Target, a nuclear transport factor 2 family protein from Micrococcaceae: MSSPAALTASRITKEHHTLTQTTSPDQAVIQELEDKRYAAVLNQDYDTFEDLCHADLVYGHTGGNRDSLETYLSKLRSGALRYHRIDHPVENIVLVGDAALVTGQMSADLTINGSNKTLNNSALAVWTKDAGEWKFVAYQPTPQGLSA

Starting minibinder: SFYLELEGKVPLEELDAILEVRRAELAAEVERLAAIVASGQGSDETRRQLAEAEREYQPVDDRLAMNLV

Predicted complex (target, then binder):
Amino acid sequence: MSSPAALTASRITKEHHTLTQTTSPDQAVIQELEDKRYAAVLNQDYDTFEDLCHADLVYGHTGGNRDSLETYLSKLRSGALRYHRIDHPVENIVLVGDAALVTGQMSADLTINGSNKTLNNSALAVWTKDAGEWKFVAYQPTPQGLSA
Amino acid sequence: SFYLELEGKVPLEELDAILEVRRAELAAEVERLAAIVASGQGSDETRRQLAEAEREYQPVDDRLAMNLV
């Protein structure tokens, strides 16, 4: 039989687990879209990736430069950048109005202009709900490591 | 390394252009020295120069790769 304090702690713990896990309908949708955008890039399905993106996408890179959607797609389609493995655990999804802010990690094995690299970044991804549809609108990584 | 002295002191586009030139120079030097070593005509000095060029190449290539990840 739980004491009153134990019952209170149990309720708080349950609410915190619910609030810190992707359990809302929109959070589940954003998780699915994150999975889809990374799978699209990994599988070289750049048409699907493009369809997920807002036309005004700002795609940041660890070098401090930022690409438009057109520029980033050009890099992917030309073969300048080829992913072979992507792990992208989500740490949190915060819904603010029509925006979803996704914080998490991104690690990958990839080929960049003929050189094989392994990267590890933390990342912010932003989705915006535009005309009833979620679109990927911003990305900014922070480097944790890059090696050959 | 040369590029470390420039980082944060010039605009990113200027740094990228400098690094692209430097990477091309180092890649050509690595190719030349590697061919001499592979032909069996390399001295100990040739192998040392190759290792040095490869050491200089790696951080330049890594920095340029940051623009893609």

The site is built mostly from the target's strands, with a loop at T62 and G63 and a helix carrying K75. The binder meets it with the end of its third helix, its terminal V69, and L12 from its second helix. All structures and outcomes here are model predictions, so experiments might tell a different story.

Every replacement is in the binder. Each step is compared with the baseline, the best design so far.

## Step 1: Polar side chains

What happens with L12->H, R63->Q and V69->N?

Prediction: The design ranks far lower, with no reliable pose. In the baseline, L12 rests on target G64, R63 hydrogen-bonds to the backbone of target G63, and V69 lies against target L119. Polar groups may suit the two packing positions poorly, and glutamine lacks arginine's reach.

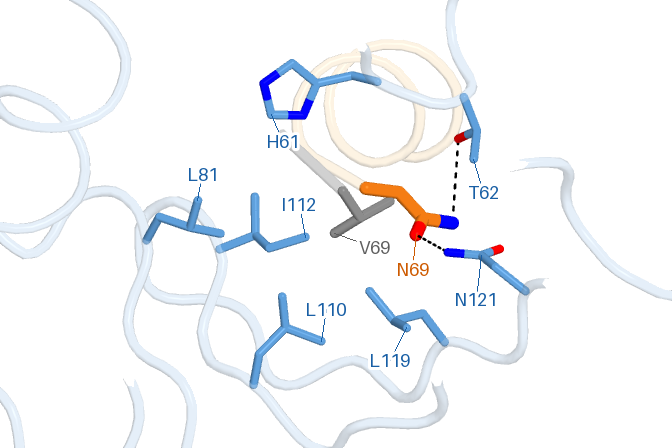
V69->N near target H61 and L119, with the old side chain gray, the new one orange and target residues blue. Throughout, dashed lines are the polar contacts of just the one model drawn; a bond that most other predictions lack is treated as absent in the text.

## Step 2: Leucines and a proline

How do D62->L, A65->L and V69->P fare?

Prediction: Binding is predicted to be much worse, and the binder cannot be placed with confidence. D62 had a salt bridge to target K117, and A65 sat against target I112 and K117. V69 made backbone hydrogen bonds with target H61 and T62, which proline, lacking an amide hydrogen, could disturb.

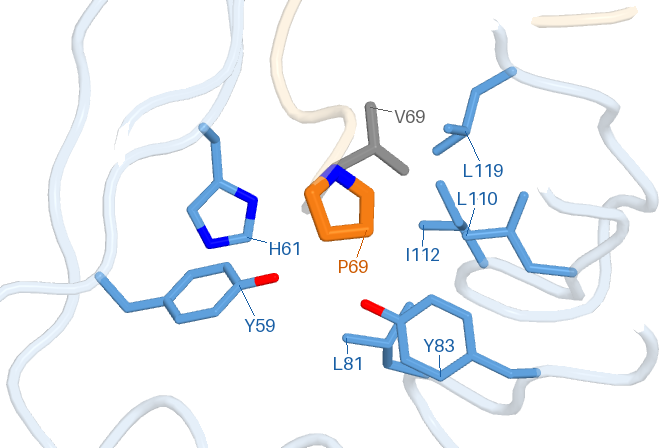
V69->P beside target H61, I112 and L119.

## Step 3: Aromatics at the rim

What about L12->F, Y57->W and Q58->E?

Prediction: The ranking is essentially unchanged. F12 covers target G64 as leucine did, W57 still only grazes target S115, and E58 just brushes target A148. These positions seem tolerant, and the baseline stays.

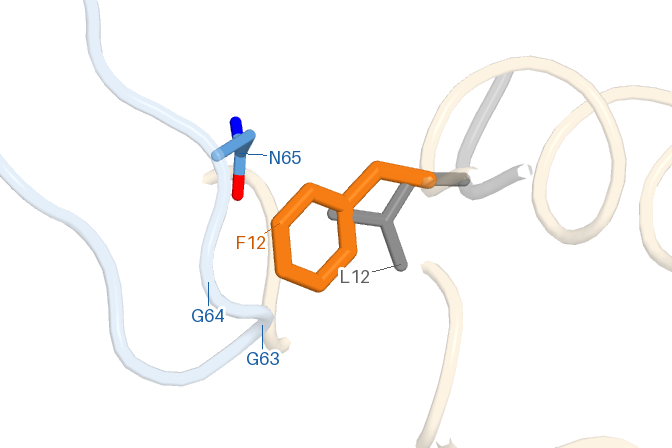
L12->F next to target G63, G64 and N65.

## Step 4: Glycine and tryptophan

What follows from M66->G and V69->W?

Prediction: The modelled interaction gets far weaker, and the pose becomes uncertain. M66 both packed against target T62 and G63 and hydrogen-bonded to them through its backbone. Glycine has nothing to pack with and tends to loosen helices, while tryptophan may be too bulky for valine's place.

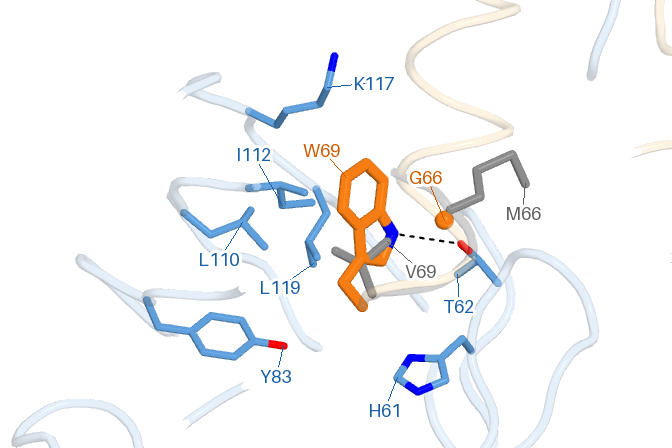
V69->W and M66->G around target T62, I112 and L119.

## Step 5: Positions 62 and 68

What do D62->L and L68->M do?

Prediction: The pair is predicted to boost binding and becomes the baseline. L62 trades the salt bridge for packing on target K117, L146 and S147. Lysine's long hydrocarbon stem can make a good partner for leucine. The flexible M68 keeps target K75 and I112 and also reaches A80.

Elsewhere, binder V69 gains target L146, while binder D61 loses its hydrogen bond to target S115. Broader nonpolar contact probably outweighs the polar losses. D62->L also appeared in step 2, which points suspicion there toward its companions.

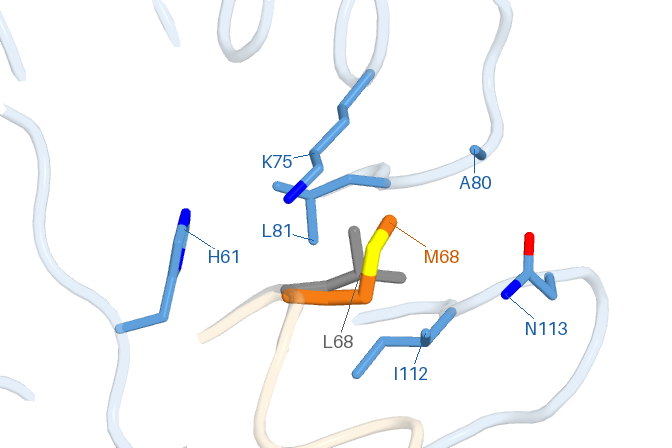
L68->M among target K75, A80 and I112.

## Step 6: Along the third helix

Where do L62->V, R63->Y and N67->Q lead?

Prediction: This variant ranks far lower. Q67 preserves asparagine's contacts with target N65 and K75, but neither V62 nor Y63 keeps a lasting hold on the target. Binder L12 also leaves target G64, and binder V69 leaves L146. Valine may be too short, and tyrosine does not reproduce arginine's hydrogen bond.

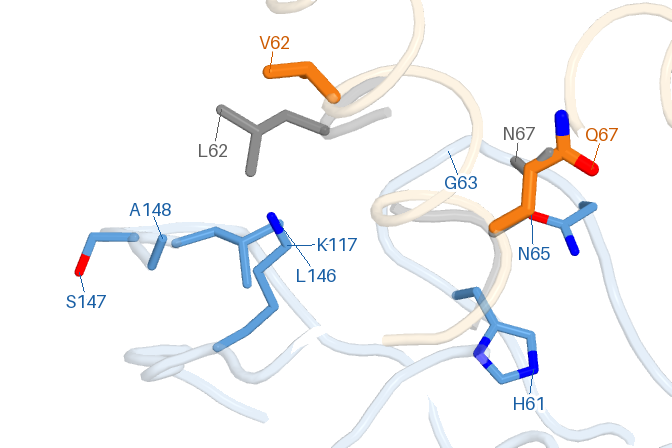
N67->Q and L62->V with target N65, K117 and L146.

## Step 7: A pair of leucines

How does the design respond to R63->L and V69->L?

Prediction: They are predicted to diminish binding sharply, leaving no trustworthy pose. Leucine's side chain cannot donate R63's hydrogen bond to target G63, and it may fit differently from valine against target L119 and L146. Either could be responsible.

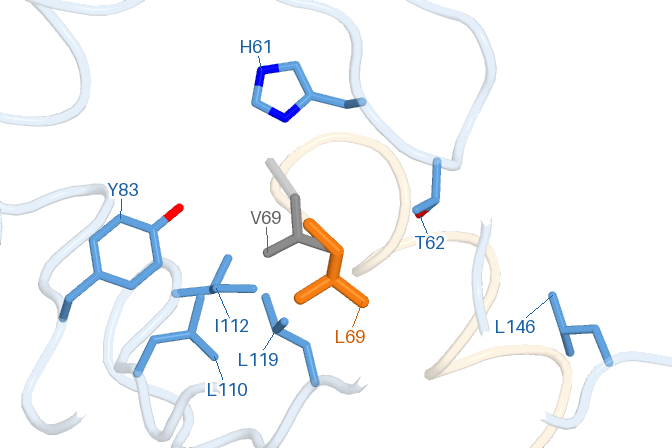
V69->L near target H61, L119 and L146.

## Step 8: Glutamine and proline

What comes of L62->Q and A65->P?

Prediction: Modelled binding is far weaker, without a dependable placement. Glutamine puts a polar amide where leucine packed on target K117, L146 and S147. A65 touched the target only lightly, but proline there could distort the helix just before M66.

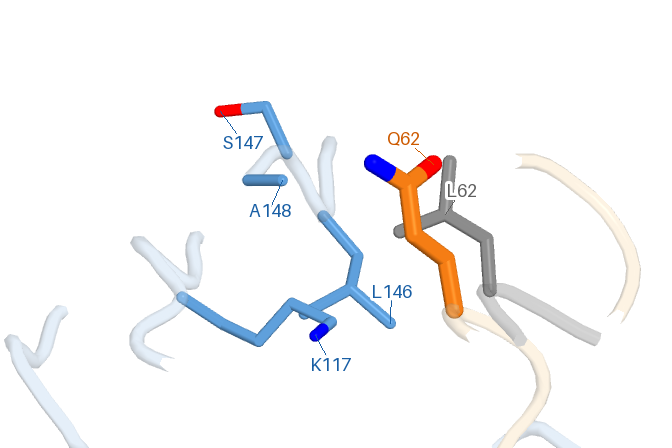
L62->Q laid onto the baseline's pose, beside target K117, L146 and S147.

## Step 9: More nonpolar surface

What is the effect of L12->I, A65->L and N67->A?

Prediction: The design drops far below the baseline in rank. I12 adds contact with target N65, and L65 presses on target I112 and K117. However, A67 loses its packing on target N65 and its backbone bond to K75. Binder D61 loses its salt bridge to target K117, and binder L62 comes off K117 and L146. The larger residue at 65 may be displacing its neighbours.

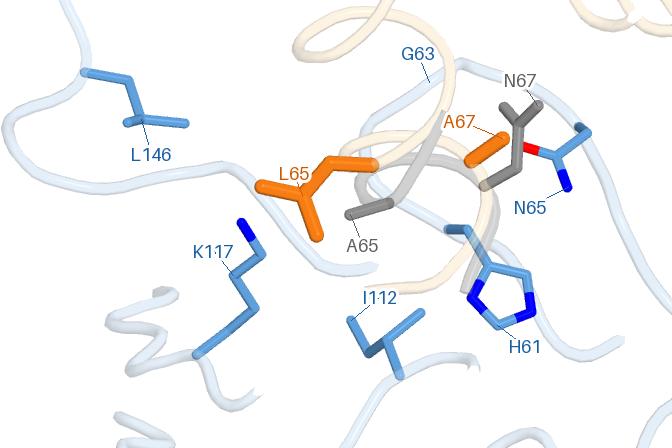
N67->A and A65->L with target N65, I112 and K117.

## Step 10: Revisiting 62 and 68

What if A53->V accompanies L62->D and M68->L?

Prediction: The variant is predicted to bind worse. The salt bridge from D62 to target K117 returns, but this position's packing disappears, and L68 no longer reaches target A80. Position 53 stays clear of the target. This supports step 5's pair without separating its members.

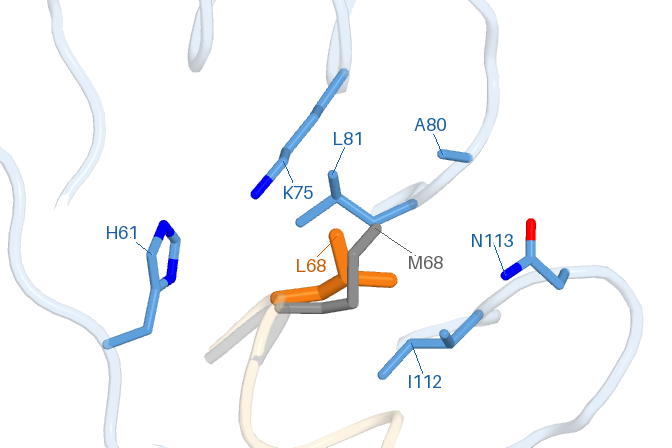
M68->L beside target K75, A80 and I112.

## Step 11: Away from the interface

What do D16->E, A35->G and Q58->E bring?

Prediction: The design ranks higher, and all three carry forward into the new baseline. None of these positions holds a steady contact with the target before or after, so the contacts don't explain the gain.

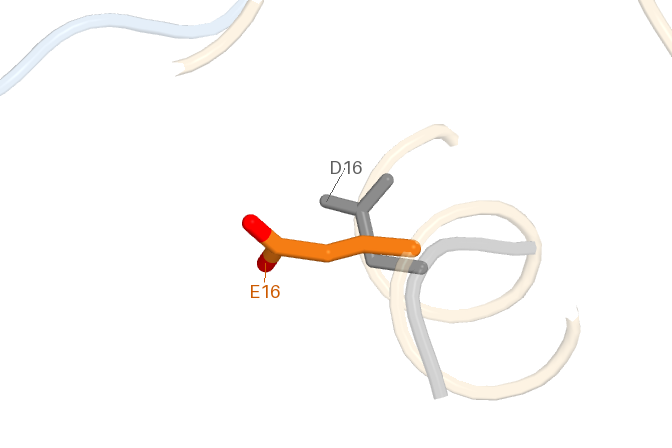
D16->E, with no target residue close enough to be drawn.

## Step 12: Methionines

How do L62->M and V69->M compare with the baseline?

Prediction: The modelled interaction gets weaker. M62 only skims target K117, giving up L146 and S147. M69 keeps target L119, reaches I112 and K117, and shifts its backbone bond from H61 to T62, but it too loses L146. Shape seems to matter here as well as hydrophobicity.

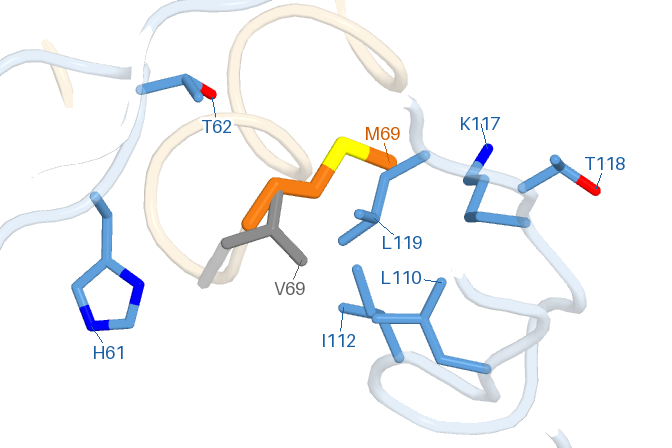
V69->M among target I112, K117 and L119.

## Step 13: Shorter side chains

What happens with R23->N and L62->A?

Prediction: Binding is predicted to be far worse. Both positions fall out of contact. Since R23 merely grazed target N113, the likelier cause is alanine's inability to reach target K117, L146 and S147.

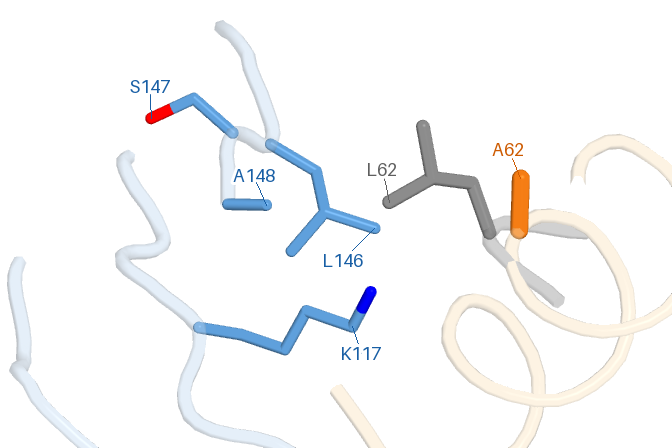
L62->A facing target K117, L146 and S147.

## Step 14: Tyrosine and aspartate

What do R23->Y and A65->D change?

Prediction: They are predicted to diminish binding. Y23 loses the faint touch on target N113. D65 packs on target I112 and forms a salt bridge with K117, but binder L62 lets go of K117 and S147. The new charge pair apparently does not repay that loss.

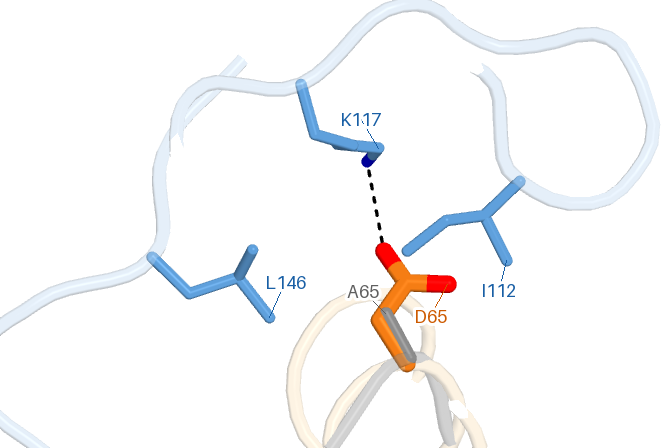
A65->D near target I112, K117 and L146.

## Step 15: The binder's tip

Where do M68->F and V69->A leave the design?

Prediction: It ranks lower. F68 keeps methionine's partners and adds target L81 and a backbone bond to H61. A69 gains a backbone bond to target T62 but loses L119. That missing packing may matter more than the additions, though phenylalanine is never tested alone.

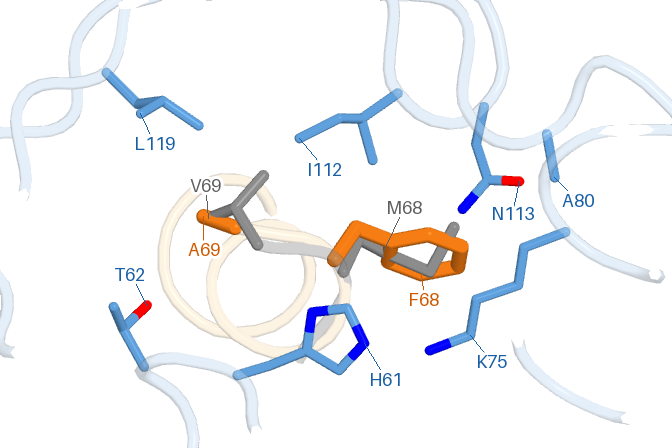
V69->A and M68->F with target H61, K75, I112 and L119.

## Step 16: Glutamine, glutamate and isoleucine

What results from R23->Q, D61->E and A65->I?

Prediction: The design is predicted to bind worse. Q23 is out of contact, while E61 keeps the salt bridge to target K117 and adds a hydrogen bond to S115. I65 packs on target I112, K117 and L146, yet binder L62 again loses K117 and S147. As in steps 9 and 14, enlarging residue 65 seems to come at leucine's expense.

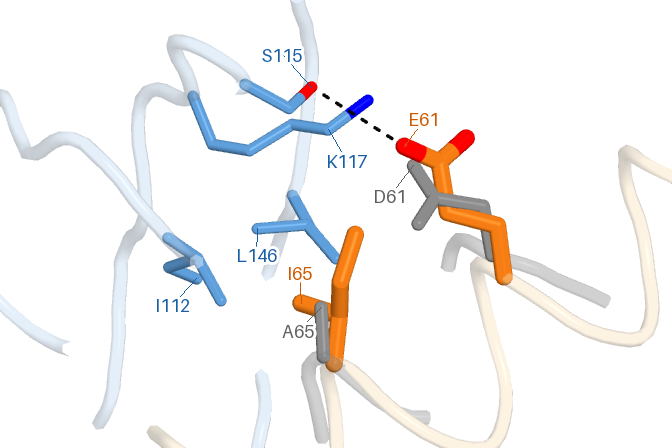
A65->I and D61->E beside target I112, S115 and K117.

## What this target wants

The best design comes from step 11 and carries D16->E, A35->G, Q58->E, D62->L and L68->M. It ranks far above the start, with a confidently predicted interface.

Final sequence: SFYLELEGKVPLEELEAILEVRRAELAAEVERLAGIVASGQGSDETRRQLAEAEREYEPVDLRLAMNMV

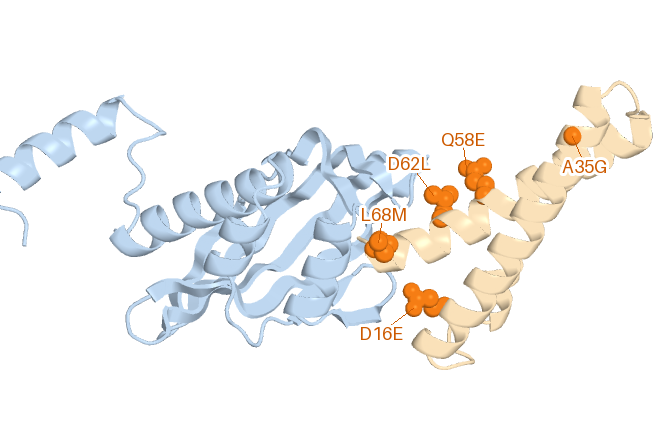
The final complex, with the target pale blue, the binder pale orange and side chains that differ from the start as orange spheres.

The predictions favor an interface carried by binder residues 61 to 69. Its nonpolar contacts come from leucine at 62 against target K117, L146 and S147, methionine at 66 on T62 and G63, methionine at 68 against K75, A80 and I112, and valine at 69 on L119 and L146. At the rim, binder position 12 appears to accept leucine or phenylalanine over target G64.

The favored polar contacts are an acid at binder 61 paired with target K117, arginine at 63 bonding to the backbone of target G63, and backbone hydrogen bonds from binder 66, 67 and 69.

The predictions argue against enlarging binder A65, putting a small or polar residue at 62, or placing proline or glycine in this stretch. Every variant that replaces R63 or V69 also ranks lower, though always alongside other changes. New contacts seem worth little here when they cost the packing already in place.